Nanobody variants against BamE from Nitrobacteraceae

A loop tryptophan was the most distinctive residue of this site on BamE, a subunit of the beta-barrel assembly machine. The site also took in a stretch of small strand residues and a helix bearing a phenylalanine and a glutamate. All structures and binding effects here are computed estimates that only experiments could confirm.

Target sequence: MTRARTVIRIAGAILGLTCAPHAFAQQAPPSLVDTLPRGHYVRSGLAFACVTEAAGKLSHEQFKVLEYSCLRMGPLHVGMGAAALKGELGQPSRQVDGPNGTKVWVYFFGKTNNDPYLAASIWQDKLVAIQVTGRLPEDKFGFNGIALGAAAEDVTKQLGKPMVVRPSSEPNTDLWSYQPWTFSVEISSGRVTSIRVADPKFN

Starting nanobody, numbered sequentially along the chain: EVQLVESGGGLVQAGESLRLSCAASGSTKYILFMGWYRQPPGKQREGVAAITYNGRTTYAESVKGRFAISKANAKNTVYLQMNSLRPEDTAVYYCKVYALNHEYWGQGTQVTVSS

Predicted complex (target, then binder):
């Protein structure tokens, strides 16, 4: 017969037992960004406008964050929660640490180095950047009518000339930047090999 | 639907400053950005500066560091501060507003910079 150990008395106190099971923590309410209709960027001179069919029906608060209607890649949007991201794509193939305290969830869409992959950058449980990369065509994760494998001419038709063109860290690849807007593409041999969309607050 | 009135143009000497104003009226609830274009004598109209509803600014390379765009949201007014003016800045300056998939243009204001 094993007796429970004697409770240790400390000057007027008794050390108690631990907690009961907890109910589920409530999920955070949907963010305002999650209520936005889908939009697309339209280039007009030196600026882009994020336009949506429902613009006249937006609340004042939705209008303040309207640009997030356009920061989308396929079924994903900047500002969505990490749980919703898992609902769309499942568990990531890999997680790595990213810059500035972000975590990067990597999704491989095939078994070879030529197959596309998606990198989702997460900060404080929110998606802050989306990048799809690959030398093979892929059309589920397009941005503004542009997908991997698109011709460079289609990019200029949709977005106009880039604001800045720089060499990418990838060999034989140019980075087409549309600063101060937070999307960019990489072009190799006249074709889109990467598309990045990021939260303006994170660049 | 949106009416634009520019003001502040004039004749100045090189190195001097001017400030242009553009007031928008009418259906102004859904202005996505406001900006300035210019048409130099005998040349095509070109973009100068723009400011978005959420405060993002862009500039033509030829005016960066000399011109500054700003807005007064309560008045639906955009300003262009033009410093260190050069004779090549001589142009008719036009206000532009983008709202609800439409571009709206002002009538223009003349800026002349003498050497």
């Amino acid at each position: 017969m094993t007796r429970a150990r004697t409770v240790i008395r400390i000057a007027g106190a008794i050390l108690g037992l631990t907690c009961a099971p907890h109910a589920f923590a409530q999920q955070a309410p949907p963010s305002l960004v999650d209520t936005l209709p889908r939009g697309h960027y339209v280039r007009s001179g030196l600026a882009f406008a994020c336009v949506t069919e429902a613009a006249g029906k937006l609340s004042h608060e939705q209008f303040k964050v309207l640009e997030y209607s356009c920061l989308r890649m396929g079924p994903l949007h900047v500002g969505m929660g990490a749980a919703a991201l898992k609902g769309e794509l499942g568990q990531p193939s890999r997680q790595v640490d990213g810059p500035n305290g972000t975590k990067v969830w990597v999704y491989f869409f095939g078994k070879t180095n030529n197959d596309p992959y998606l990198a989702a950058s997460i900060w404080q449980d929110k998606l802050v950047a989306i990048q799809v990369t690959g030398r093979l065509p892929e059309d589920k994760f397009g941005f503004n009518g542009i997908a991997l494998g698109a011709a460079a001419e289609d990019v200029t038709k949709q977005l106009g000339k880039p604001m800045v063109v720089r060499p990418s860290s990838e060999p034989n690849t140019d980075l087409w930047s549309y600063q101060p807007w937070t999307f960019s593409v990489e072009i190799s041999s006249g074709r889109v090999t990467s598309i990045r969309v990021a939260d303006p607050k994170f660049n | 639907e949106v009416q634009l009135v520019e003001s502040g143009g004039g004749l100045v000497q090189a190195g001097e400053s001017l400030r242009l104003s553009c007031a928008a009226s009418g259906s102004t609830k859904y202005i996505l950005f406001m900006g300035w274009y210019r048409q130099p004598p005998g040349k095509q109209r070109e973009g100068v500066a723009a400011i978005t509803y959420n405060g993002r600014t862009t500039y033509a390379e030829s005016v960066k560091g000399r011109f500054a765009i700003s807005k007064a949201n309560a008045k639906n007014t955009v300003y262009l501060q033009m410093n260190s003016l050069r004779p090549e800045d001589t142009a008719v300056y036009y206000c532009k507003v983008y709202a609800l998939n439409h571009e709206y243009w002002g009538q223009g204001t003349q800026v002349t910079v003498s050497s």

At the start, the binder's CDR1 lay against the target's strand residues A47 to A49 and helix residue F63. CDR2 spanned the target's L46, E67, P180 and W181, while CDR3 met its S44, A49 and V51. Every change below is to the binder.

L32M, in CDR1, scored above the starting design. Leucine had touched the target's A49 and F63, and methionine kept both while reaching C50 and L66. The longer, unbranched chain probably filled the space between strand and helix better, even though the binder's Y30 and Y53 each lost a hydrogen bond to the target backbone. This became the running best.

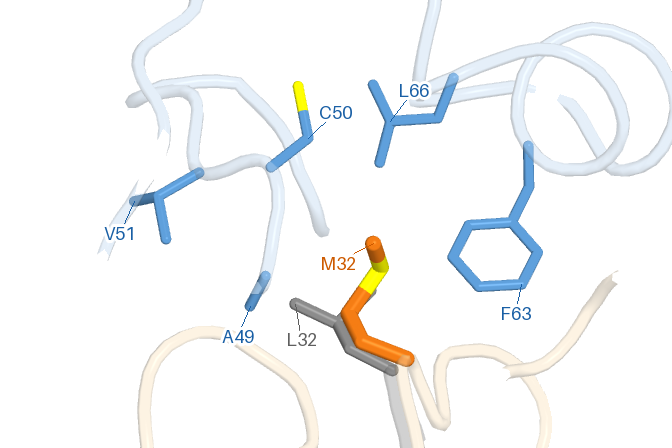
L32M near the target's A49, C50, F63 and L66, with the old side chain gray, the new one orange and target residues blue. Here and below, any dashes link polar atoms that lie close in one sampled model; the text goes by what most predictions agree on, which may be fewer bonds.

T52V/R56K, in CDR2, was expected to reduce affinity and was dropped. Valine met the target's W181 as threonine had. Lysine kept the salt bridge to the target's E67 and the contact with P180, but lost arginine's contacts with W181 and P200. Arginine's broad, flat tip may suit those rings better, although neither change was tried alone.

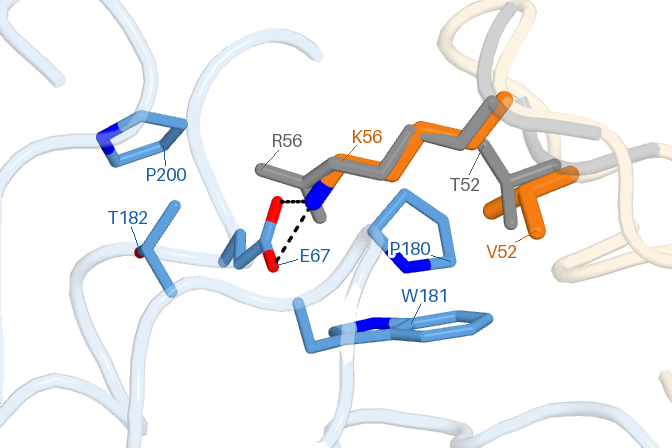
T52V/R56K with the target's E67, P180, W181 and P200.

N101D, in CDR3, scored about level with the running best and was not kept. Asparagine had rested against the target's V51, whereas aspartate only grazed it, and the binder's M32 lost contact with the target's C50. Neither loss seemed to matter much.

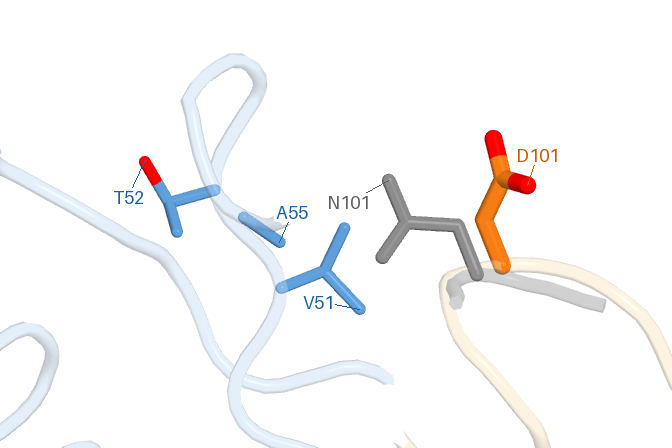
N101D beside the target's V51, T52 and A55.

Y59R, in CDR2, left predicted affinity about unchanged and was set aside too. Both side chains merely brushed the target's L46, so swapping a ring for a charge probably had little to act on.

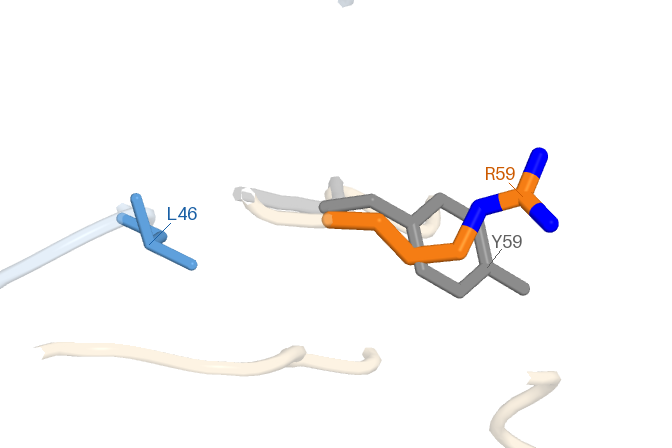
Y59R near the target's L46.

I31R/Y98H, spanning CDR1 and CDR3, scored far below the running best. Position 31 hardly met the target's F63 in either form. Tyrosine 98 had covered the target's S44, A49 and V51, but histidine reached only A49, and the binder's Y53 and N101 lost contact with the target's K64 and V51, respectively. The smaller ring was a plausible cause, though the new arginine may have contributed.

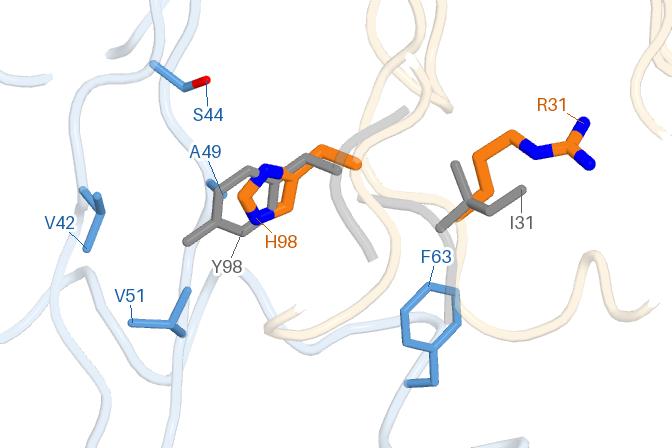
I31R/Y98H with the target's S44, A49, V51 and F63.

A50I, in CDR2, was expected to reduce affinity sharply. Alanine had only skimmed the target's A47. Isoleucine pressed against both L46 and A47, while the binder's F33 lost the target's F48. The branched side chain probably crowded a close fit, so added contact brought no benefit.

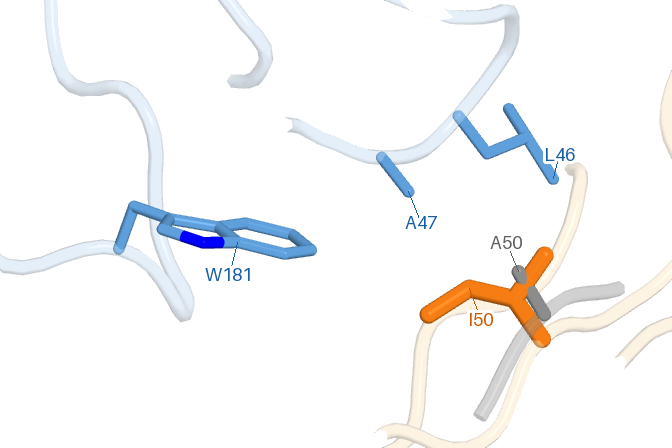
A50I facing the target's L46 and A47.

M32F, in CDR1, scored about the same as the running best. Phenylalanine met the same target residues as methionine, A49, C50, F63 and L66, and the binder's T58 gained contact with the target's L46. The space apparently accepted a ring without rewarding it, and methionine stayed.

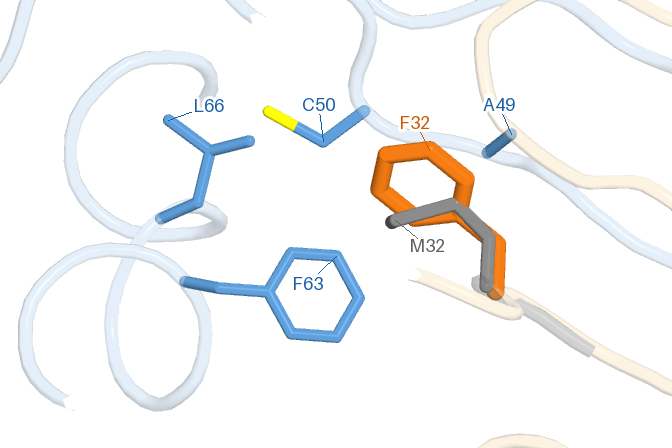
M32F among the target's A49, C50, F63 and L66.

With Y98M, in CDR3, the variant scored below the running best. Methionine held on to the target's A49 but gave up S44 and V51. A slender hydrophobic chain seemed unable to cover the strand surface as the flat tyrosine ring had.

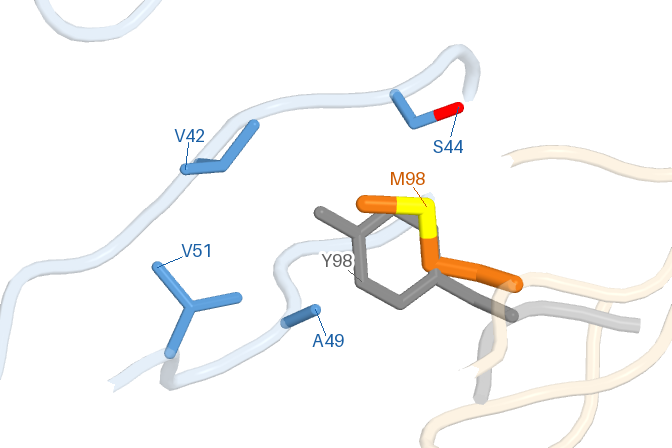
Y98M over the target's S44, A49 and V51.

Y98G was expected to reduce affinity greatly. Glycine made no lasting contact where tyrosine had spanned the target's S44, A49 and V51. The binder's M32 also lost the target's A49, and its Y53 lost F63, although its T58 gained L46. Removing the side chain may have loosened the neighboring loops as well as uncovering the strand.

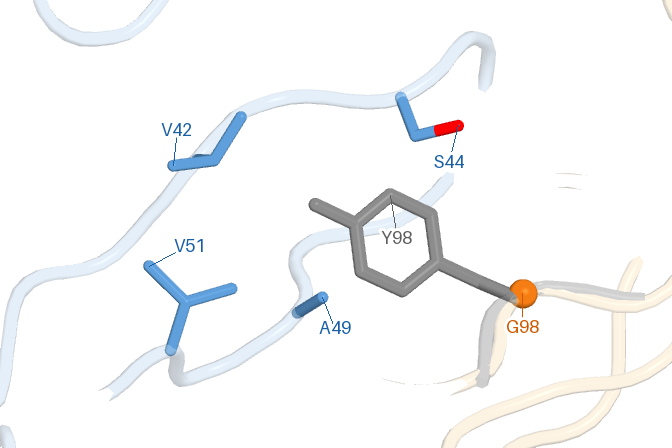
Y98G with the target's V42, S44, A49 and V51.

F33W/Y98T, in CDR1 and CDR3, scored far below the running best. The binder's F33 had lain along the target's S44 and A47 to A49, sharing S44 and A49 with Y98. The variant could not be placed reliably on the target, so its contacts were unknown. Enlarging one ring while removing the other may have spoiled the fit, but their separate effects were unresolved.

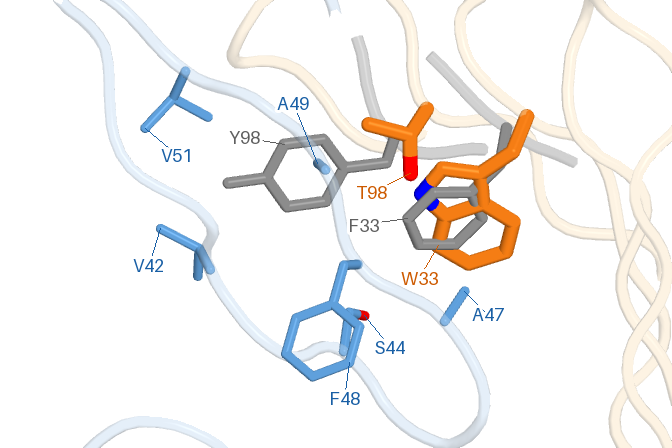
F33W/Y98T with the target's S44, A47, F48, A49 and V51.

For Y98R, the expectation was reduced affinity. Arginine kept only the target's A49 from tyrosine's footprint. Elsewhere the binder gained contacts with the target's L46, H60 and F63, but its M32, F33 and N101 lost L66, F48 and V51, respectively. Length evidently did not replace an aromatic face on this uncharged patch, so Y98 remained.

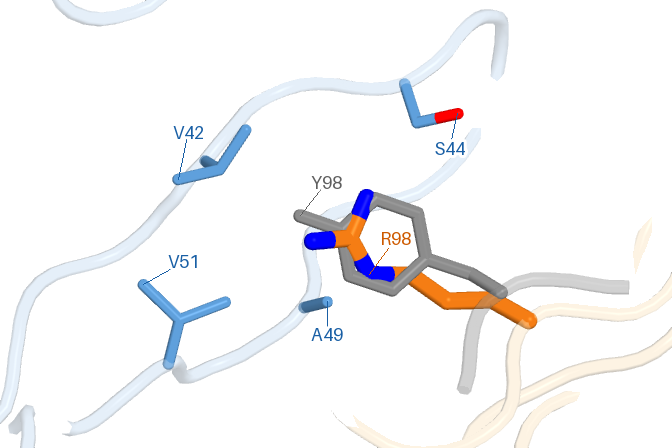
Y98R against the target's S44, A49 and V51.

F33I/T57K, in CDR1 and CDR2, scored above the running best. Isoleucine kept the target's A47, F48 and A49 and let go of S44. Position 57 stayed at the fringe of the target's P180, and the binder's T58 gained L46. A smaller hydrophobe may have let the binder settle closer to the strand, but the contacts could not assign the gain to either change. Both were carried forward.

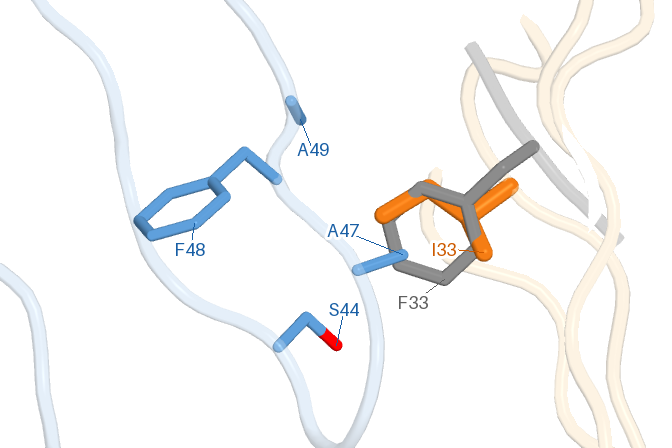
F33I beside the target's S44, A47, F48 and A49.

M32Q, in CDR1, was expected to enhance affinity further. Glutamine retained methionine's contacts with the target's A49, F63 and L66, and replaced simple contact with C50 by a hydrogen bond to its backbone. The binder's R56 also gained a hydrogen bond to the backbone of the target's P180. Glutamine has a similar reach to methionine, and its amide probably paid off by finding a polar partner amid nonpolar side chains. It joined the running best.

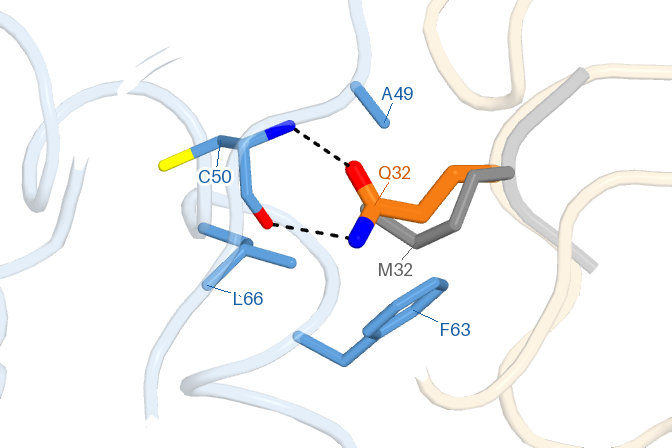
M32Q among the target's A49, C50, F63 and L66.

A50R, in CDR2, scored far below the new running best. Alanine had sat just within reach of the target's L46 and A47, and with arginine no dependable binding position emerged. Together with A50I, this suggested too little room for a large side chain, whether hydrophobic or charged.

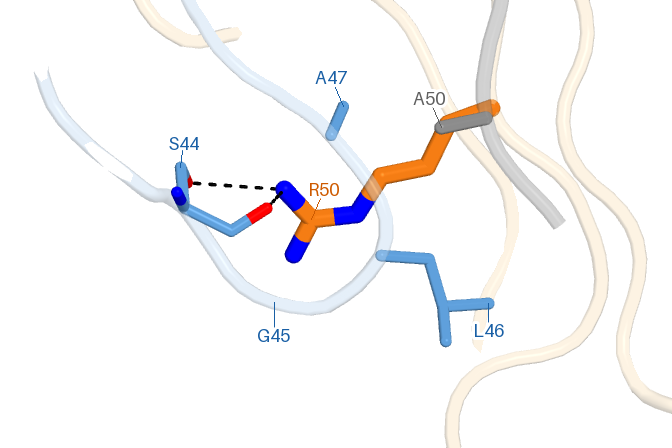
A50R near the target's G45, L46 and A47.

Y30G/N101S, in CDR1 and CDR3, made little difference to expected affinity and was not adopted. Tyrosine had leaned on the target's G56 and F63 and hydrogen-bonded to the backbone of L58, while glycine kept only a faint touch on F63. Serine likewise drew back from the target's V51. These contacts appeared dispensable, unless the two changes offset each other.

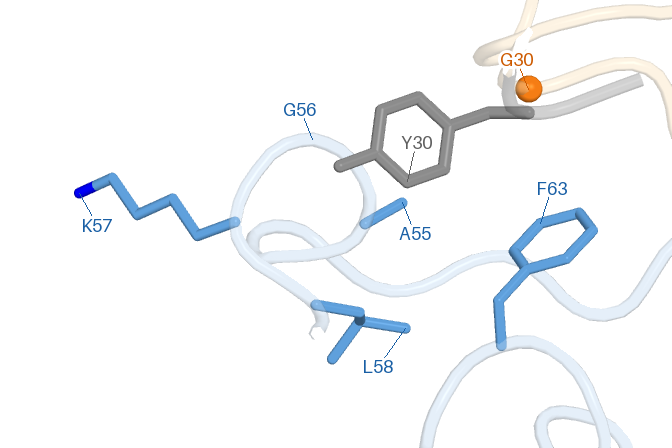
Y30G with the target's G56, L58 and F63.

Y53M, in CDR2, scored on a par with the running best and was not retained. Methionine preserved the contacts with the target's F63 and K64 but lost the hydrogen bonds to the backbone of L66 and E67. The binder's Y30 also lost its bond to the target's L58, and its Q32 lost contact with L66. Covering the helix may have counted for more than these interactions.

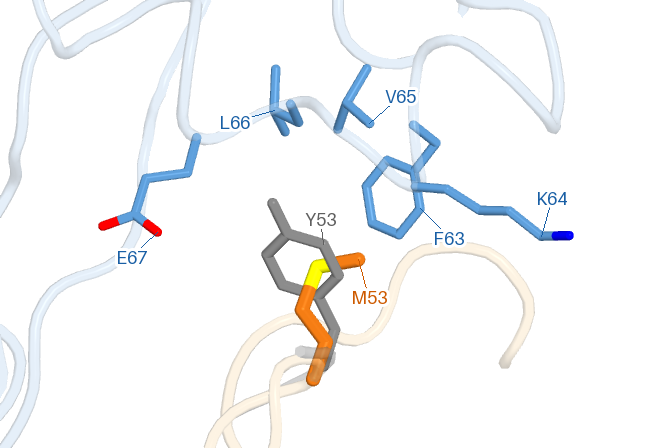
Y53M along the target's F63, K64, L66 and E67.

The best design overall carried L32Q/F33I/T57K and scored far above the start, with a confidently predicted interface.

Final sequence: EVQLVESGGGLVQAGESLRLSCAASGSTKYIQIMGWYRQPPGKQREGVAAITYNGRKTYAESVKGRFAISKANAKNTVYLQMNSLRPEDTAVYYCKVYALNHEYWGQGTQVTVSS

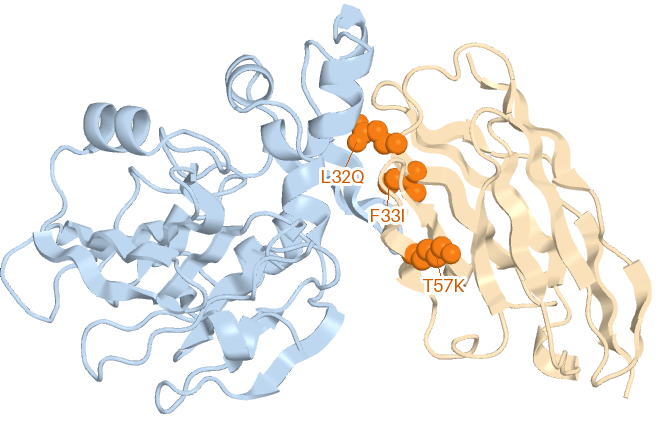
The whole final complex, with the target pale blue, the binder pale orange and the side chains that differ from the start as orange spheres.

For this target, the predictions favored tyrosine at binder position 98, lying across the target's S44, A49 and V51. At position 32 they favored enough reach to meet the target's C50 and L66, best supplied by a glutamine that bonded to the C50 backbone. Isoleucine at 33 suited the target's A47 to A49, at least alongside the binder's K57. Arginine at 56, linking the target's E67 with P180 and W181, looked worth keeping, though it was only replaced together with position 52. The binder's N54, T58, K96 and E103 supplied hydrogen bonds but were never varied, while positions 30, 53, 59 and 101 tolerated the changes tried. The predictions argued most clearly against bulk at position 50 and against giving up the tyrosine at 98.